# Reshaping a nanobody against a Pseudomonas DUF2513 protein

We begin with a nanobody modelled against a DUF2513 domain-containing protein from Pseudomonas sp. ICMP 460.

Target: MERNLNLALSILQTVAKHQDLAGISSMLLINSLMGTQNGIQAIQCDGYIDLIHHLDLLVGAGYLLCHGRNPSLIGDEVGCSNEPTFYHLTWAGHDLLDALSSR

Starting nanobody: QVQLVESGGGLVQAGDSLRLSCAASGRTFNINLMGWFRQALGKEREFVAVINENFRRTYYTDSVKGRFTISRDNAKNTVYLQMNSLKPEDTAVYYCARNDGAGVDDYSSPDEYDYWGQGTQVTVSS

Computed backbone of the complex, before any changes:
Amino acid sequence: MERNLNLALSILQTVAKHQDLAGISSMLLINSLMGTQNGIQAIQCDGYIDLIHHLDLLVGAGYLLCHGRNPSLIGDEVGCSNEPTFYHLTWAGHDLLDALSSR
Amino acid sequence: QVQLVESGGGLVQAGDSLRLSCAASGRTFNINLMGWFRQALGKEREFVAVINENFRRTYYTDSVKGRFTISRDNAKNTVYLQMNSLKPEDTAVYYCARNDGAGVDDYSSPDEYDYWGQGTQVTVSS
């Protein structure tokens, strides 16, 4: 499956628009992108798996940081397996957002 | 800049159908939400229907469900609103709206939309 650059841009825009000091929760990020009310609804919609895979791609490439609520304080809060999960844009993520926005 | 141009409004009788079109031009490559709001005389602008481009999901206000259908022509960057079984209470100026591509908290809120058309009048007589 090819990377979807429009979806990647929407993800980066959403994180940039909504993040606070703790980032954006995965629940808010997914629901705002998909227009769903809760995680159960989101999981049942077409495109959910593709969204999760794109989040993984962006984290793995260093454009997003995935963490628990307090990523700088506890090592076991680093990574996407935390509950709740949060996302931040990295410096490179901001650069990618700028690049995709100008294409 | 993004420009939105509506067409297809008019005067019809109750029970008739109309199809509205909204053509987008300019920088149209990253669209997350595009859809329709309406404003009846003396009322606030209200959500009608929206399509989420990335996930191809559609949302409707309750009063139009089953009667209105939103669709998109990817080749022309055009969004359509098919309005069937029109009622006098559907009389309003219909506005096309589009956001900047980001996910939003409330797709039914006009504040979430960055670009608006000039509107097209739909009048339904009894």

Numbering is sequential along each chain, not by an antibody scheme. The nanobody's CDR1 meets target Leu9 and Gln13. CDR2 lies against target Leu7, Leu33, Met34 and Leu51, while CDR3 runs along target Ser10, Gln13, Thr14 and Lys17.

Every structure and binding effect here comes from computation, not measurement. Each trial mutates the incumbent, our best design so far, and is compared with it.

## Trial 1: D100Y

With D100Y, predicted binding is far weaker. Asp100 in CDR3 hydrogen-bonds to target Gln13 through its backbone. Tyrosine could in principle do the same, yet the variant cannot be placed reliably, so the contacts leave this loss unexplained.

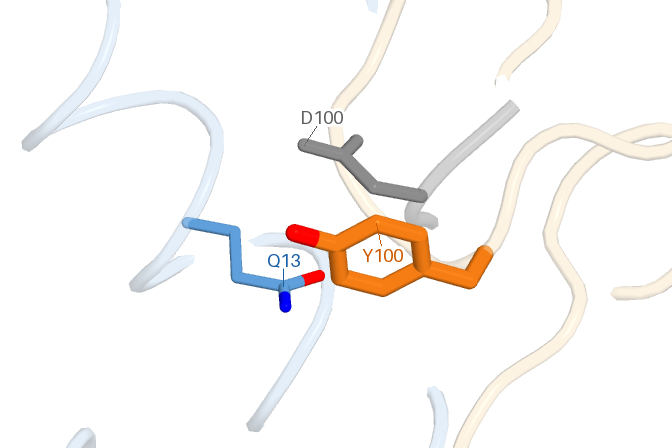
D100Y beside target Gln13, with the old side chain gray, the new one orange and target residues blue. Here and below, any dashes link polar atoms that lie close in one sampled model; the text follows the consensus of the predictions, so the two can differ.

## Trial 2: Y59S/G103Y

Y59S/G103Y scores far below the incumbent, and its position on the target becomes uncertain. Binder Tyr59 hydrogen-bonds to the backbone of target Met34 and Gly35, and binder Gly103 uses its own backbone to bond to target Thr14. Serine may be too short, tyrosine too bulky, or both.

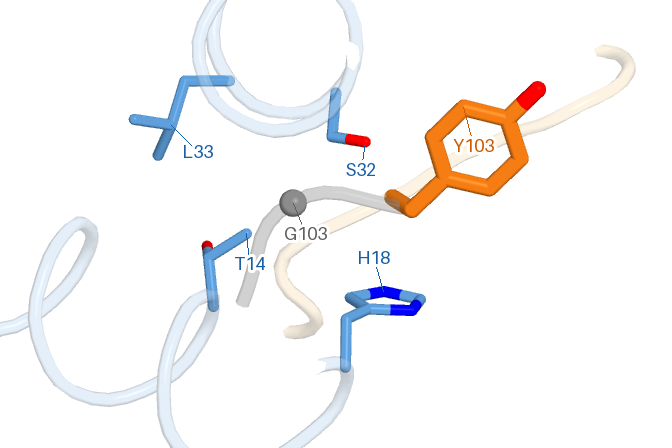
G103Y with target Thr14, His18, Ser32 and Leu33.

## Trial 3: F29S/R57I

F29S/R57I leaves predicted binding about the same, and the incumbent stays. Binder position 29 only grazes the target either way. Isoleucine gives up binder Arg57's hydrogen bond to the target Met34 backbone and most of its contact with Cys45, suggesting that the arginine is dispensable.

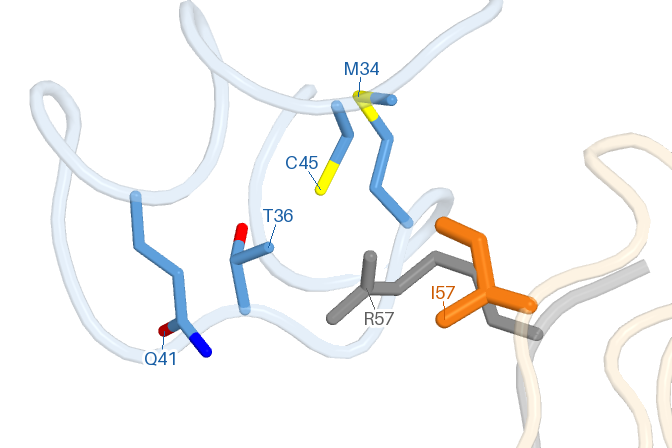
R57I with target Met34, Thr36, Gln41 and Cys45.

## Trial 4: F55H

F55H is computed to be strongly unfavorable. Phe55 in CDR2 nestles among target Leu7, Leu33, Met34, Gly47 and Leu51, and with histidine no dependable binding mode emerges. A smaller, more polar ring probably suits this greasy patch poorly.

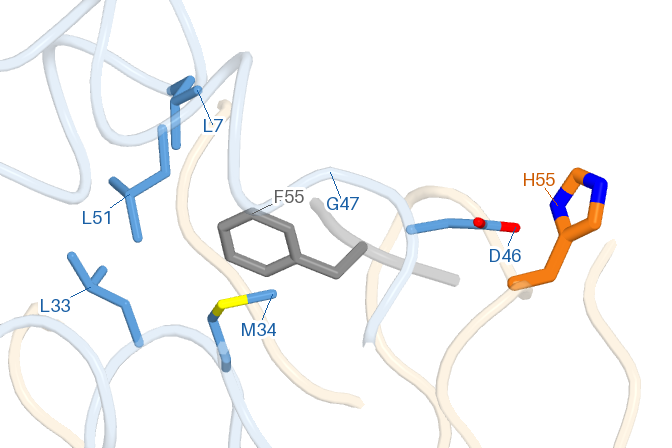
F55H, laid onto the earlier design's pose, with target Leu7, Leu33, Met34, Gly47 and Leu51.

## Trial 5: N52K

N52K is predicted to weaken binding sharply, leaving the docking in doubt. Asn52 in CDR2 hydrogen-bonds to the backbone of target Leu33. Lysine may fare badly because it brings a charge into largely nonpolar surroundings.

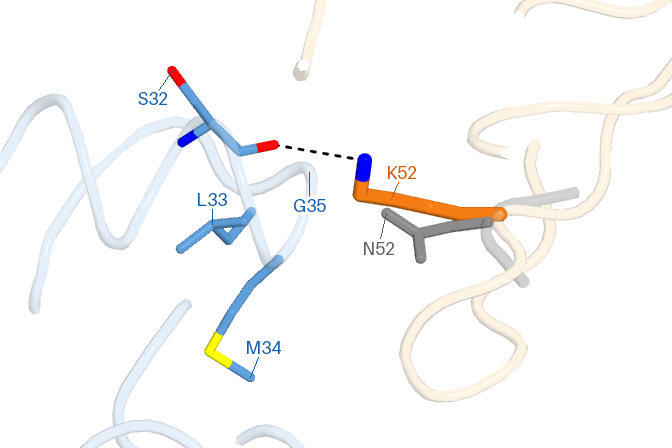
N52K with target Ser32, Leu33, Met34 and Gly35.

## Trial 6: N54D/R57F

For N54D/R57F, predicted binding is much weaker and the complex is unresolved. Binder Asn54 touches target Leu7 and hydrogen-bonds to Ser10, where aspartate would add a charge. Phenylalanine cannot replace binder Arg57's hydrogen bond, though isoleucine lacked it too. We cannot assign the loss to either mutation.

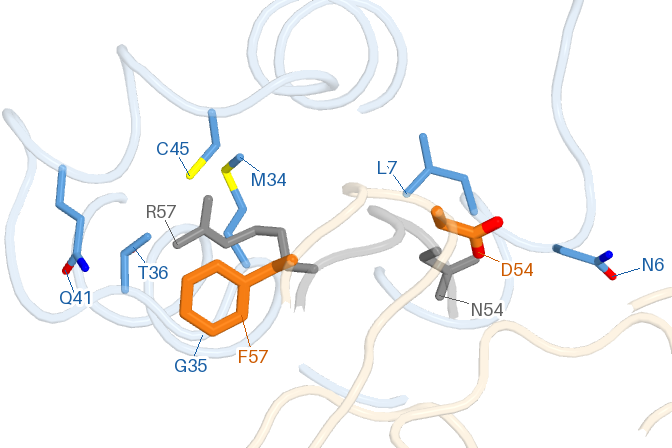
N54D/R57F with target Asn6, Leu7, Met34 and Cys45.

## Trial 7: N52F

N52F scores above the incumbent and replaces it. The binder trades its hydrogen bond to the target Leu33 backbone for a ring lying against Leu33, Met34 and Gly35. Covering this nonpolar stretch appears to be worth more than the bond.

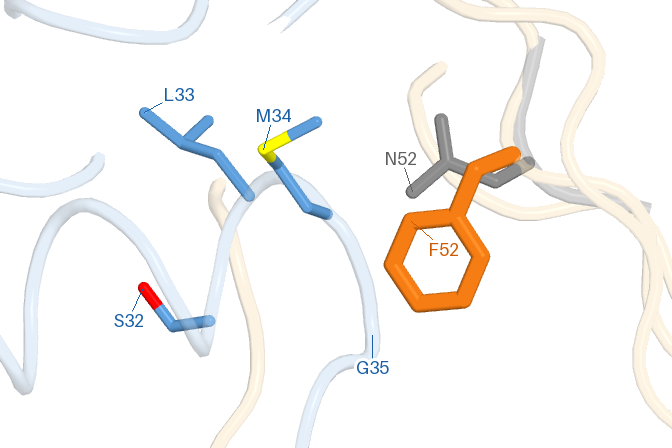
N52F with target Ser32, Leu33, Met34 and Gly35.

## Trial 8: N54H

N54H is predicted to strengthen binding and is carried forward. Like the asparagine, binder His54 touches target Leu7 and hydrogen-bonds to Ser10, but it also rests against Asn6 and Ser10. The likely benefit is added surface with the polar bond preserved.

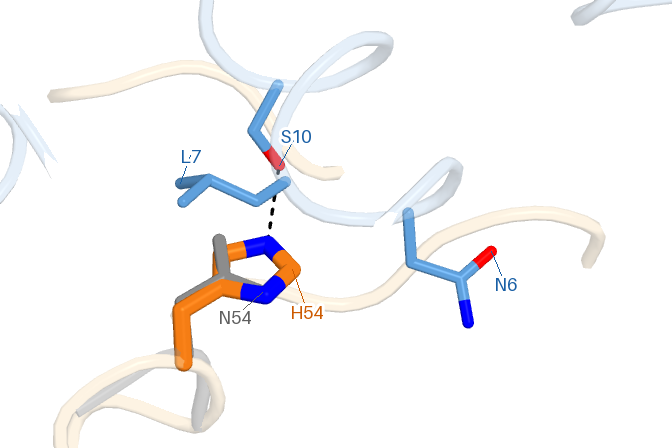
N54H with target Asn6, Leu7 and Ser10.

## Trial 9: N32E/F52T

N32E/F52T is computed to be highly unfavorable, with no trustworthy placement. Binder Asn32 only brushes target Ser10, Ser32 and Leu33. Glutamate puts a charge there, while threonine removes the binder ring covering target Leu33 through Gly35. Either could be responsible.

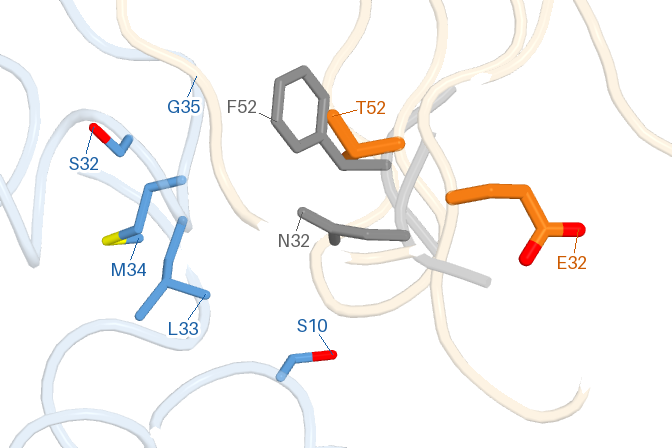
N32E/F52T with target Ser10, Ser32, Leu33, Met34 and Gly35.

## Trial 10: Y107Q

Y107Q scores about level with the incumbent and is not kept. Tyr107 in CDR3 leans on target Gly35, whereas glutamine finds no lasting partner. Binder Arg57 gains contact with target Thr36 as some CDR2 contacts with Leu33 and Met34 fade. The tyrosine seems peripheral.

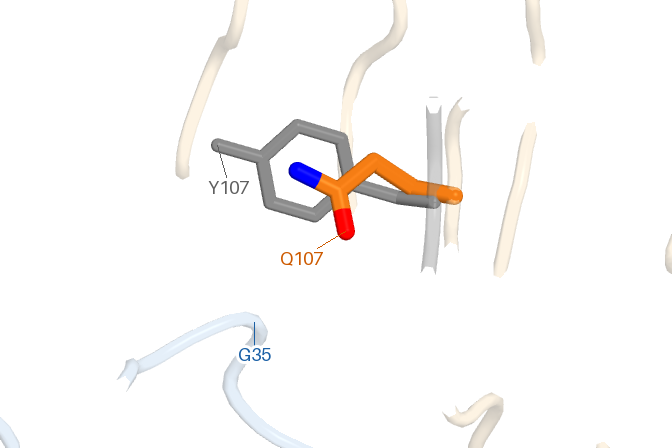
Y107Q beside target Gly35.

## Trial 11: F52T/F55H

Under F52T/F55H, predicted binding is far weaker, and the nanobody has no clear resting place. Both binder phenylalanines leave the hydrophobic surface around target Met34. F55H was already costly alone, so we learn little about the threonine.

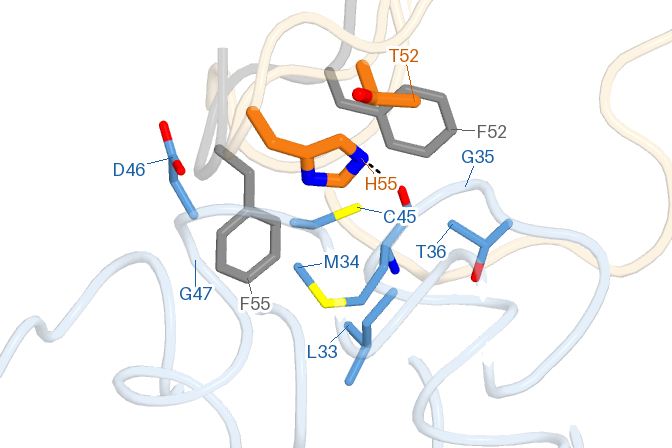
F52T/F55H with target Leu33, Met34, Gly35 and Gly47.

## Trial 12: N30L/V104T

N30L/V104T scores below the incumbent. Asn30 in CDR1 touches target Leu9 and hydrogen-bonds to Ser10 and Gln13, but leucine merely skims Asn6. Binder Thr104 retains valine's backbone bond to target Ser32.

The nanobody shifts, bringing its Ile31 onto target Asn6 and Leu9 and breaking its Gly101 bond to Ser10. Losing the asparagine is the likelier cause, though it is not tested alone.

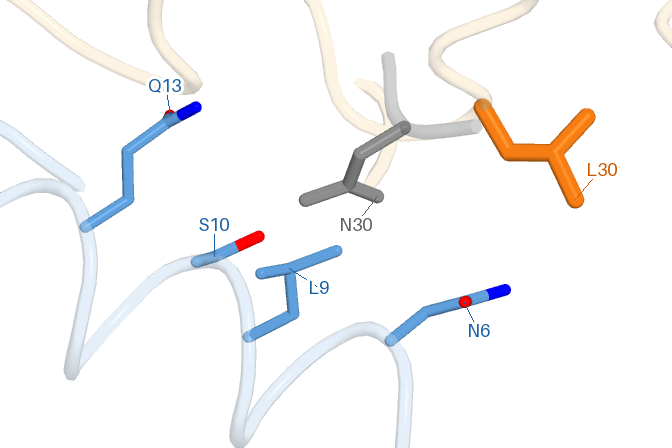
N30L with target Asn6, Leu9, Ser10 and Gln13.

## Trial 13: H54F/G101L

H54F/G101L is predicted to weaken binding greatly. Binder Phe54 keeps histidine's contacts with target Asn6, Leu7 and Ser10, but not its hydrogen bond. Binder Leu101 touches target Lys17 and loses glycine's backbone bond to Ser10. Binder Arg57 and Asp100 lose hydrogen bonds too. Leaving target Ser10 without these partners may matter, but the mutations' shares are unknown.

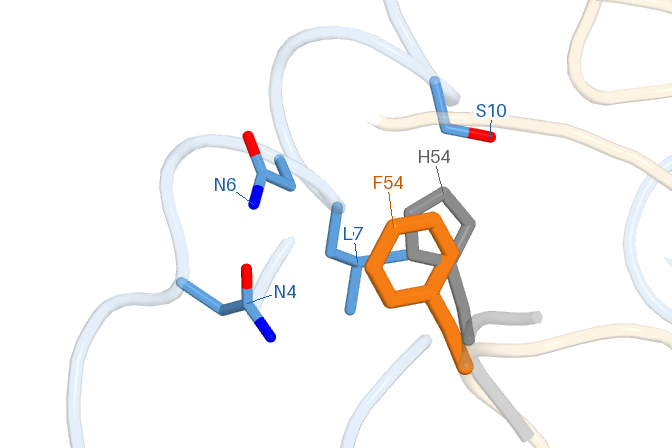
H54F with target Asn4, Asn6, Leu7 and Ser10.

## Trial 14: I31T/R57N

With I31T/R57N, predicted binding is stronger, and we have a new incumbent. Binder position 31 has no persistent target contact before or after. Binder Asn57 keeps arginine's hydrogen bond to the target Met34 backbone while shedding its other contacts with Met34 and Cys45.

Binder Asn32 gains a bond to the target Leu33 backbone, and binder Gly103 loses one to His18. These exchanges do not clearly explain the gain.

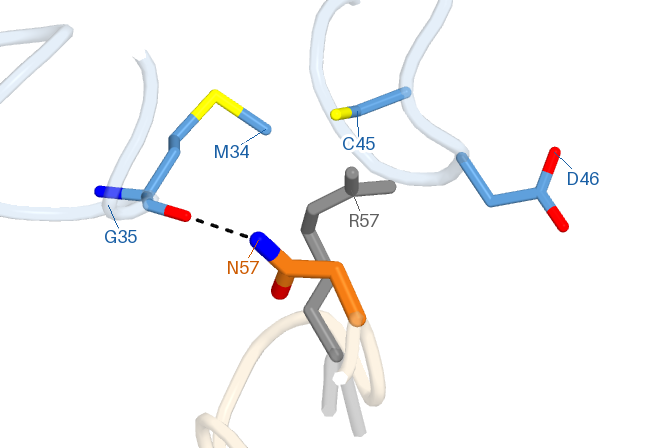
R57N with target Met34, Gly35, Cys45 and Asp46.

## Trial 15: N32L/E53V

N32L/E53V is computed to be favorable, and both mutations are kept. Binder Leu32 swaps the hydrogen bond to target Leu33 for nonpolar contact with that residue. Binder position 53 stays clear of the target but loses a negative charge.

Binder Phe55 leaves target Leu33 and reaches Asp50, and binder Gly103 regains its bond to His18. The leucine pairing plausibly helps, though valine may also contribute.

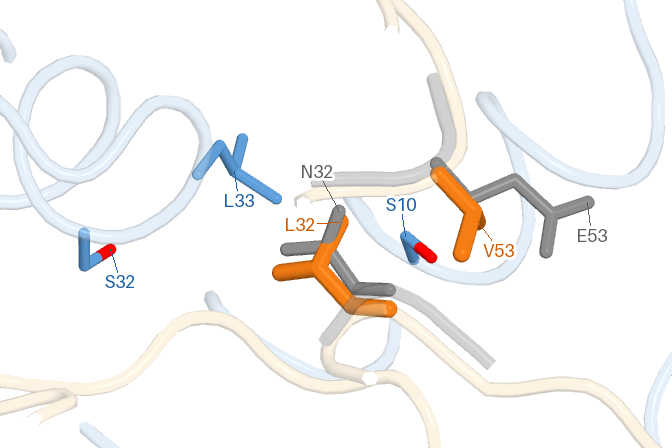
N32L/E53V with target Ser10, Ser32 and Leu33.

## Trial 16: F52W

F52W scores far below the incumbent. Binder Trp52 still touches target Met34 and Gly35, but meets Leu33 through a hydrogen bond to its backbone instead of close packing. Binder His54 loses its hold on target Ser10, and binder Phe55 on Asp50. The larger ring probably displaces its neighbors in the loop.

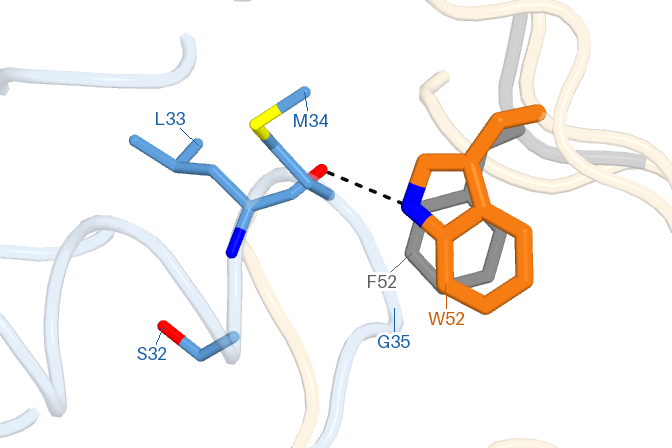
F52W with target Ser32, Leu33, Met34 and Gly35.

## What this target wants

The best design comes from trial 15 and carries I31T/N32L/N52F/E53V/N54H/R57N. Its predicted binding is far stronger than at the start, and its interface is modelled with confidence.

Final nanobody: QVQLVESGGGLVQAGDSLRLSCAASGRTFNTLLMGWFRQALGKEREFVAVIFVHFRNTYYTDSVKGRFTISRDNAKNTVYLQMNSLKPEDTAVYYCARNDGAGVDDYSSPDEYDYWGQGTQVTVSS

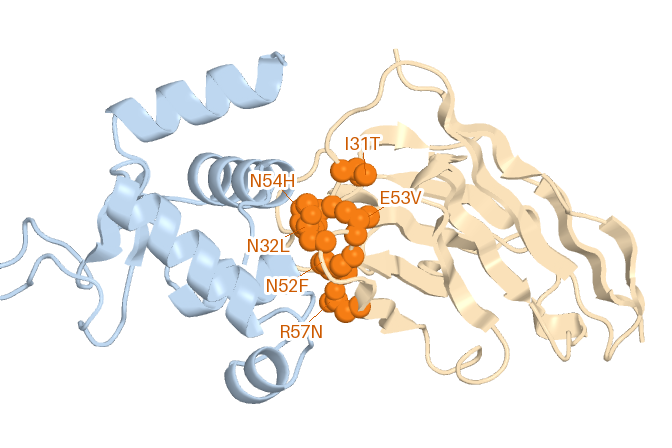
The final complex, with the target pale blue, the binder pale orange and side chains that differ from the start as orange spheres.

The predictions favor a closely fitted hydrophobic center. Binder Phe52 covers target Leu33 through Gly35, and binder Phe55 sits against target Leu7, Gly47, Asp50 and Leu51. Binder Leu32 adds contact with target Leu33, although its benefit is seen only in a pair.

Around that center, they favor neutral hydrogen-bonding side chains: binder His54 for target Ser10, binder Asn30 for Ser10 and Gln13, and binder Asn57 and Tyr59 for the Met34 backbone. Of these, only histidine is tested alone. CDR3 bonds through its backbone to target Ser10, Gln13, Thr14, His18 and Ser32, and seems best left with Asp100, Gly101 and Gly103 intact. Binder positions 29 and 107 look more tolerant.

The predictions argue against lysine or tryptophan at binder position 52, histidine at 55 and tyrosine at 100. On the weaker evidence of paired mutations, they also discourage bulk at the CDR3 glycines and the removal of hydrogen-bond partners for target Ser10.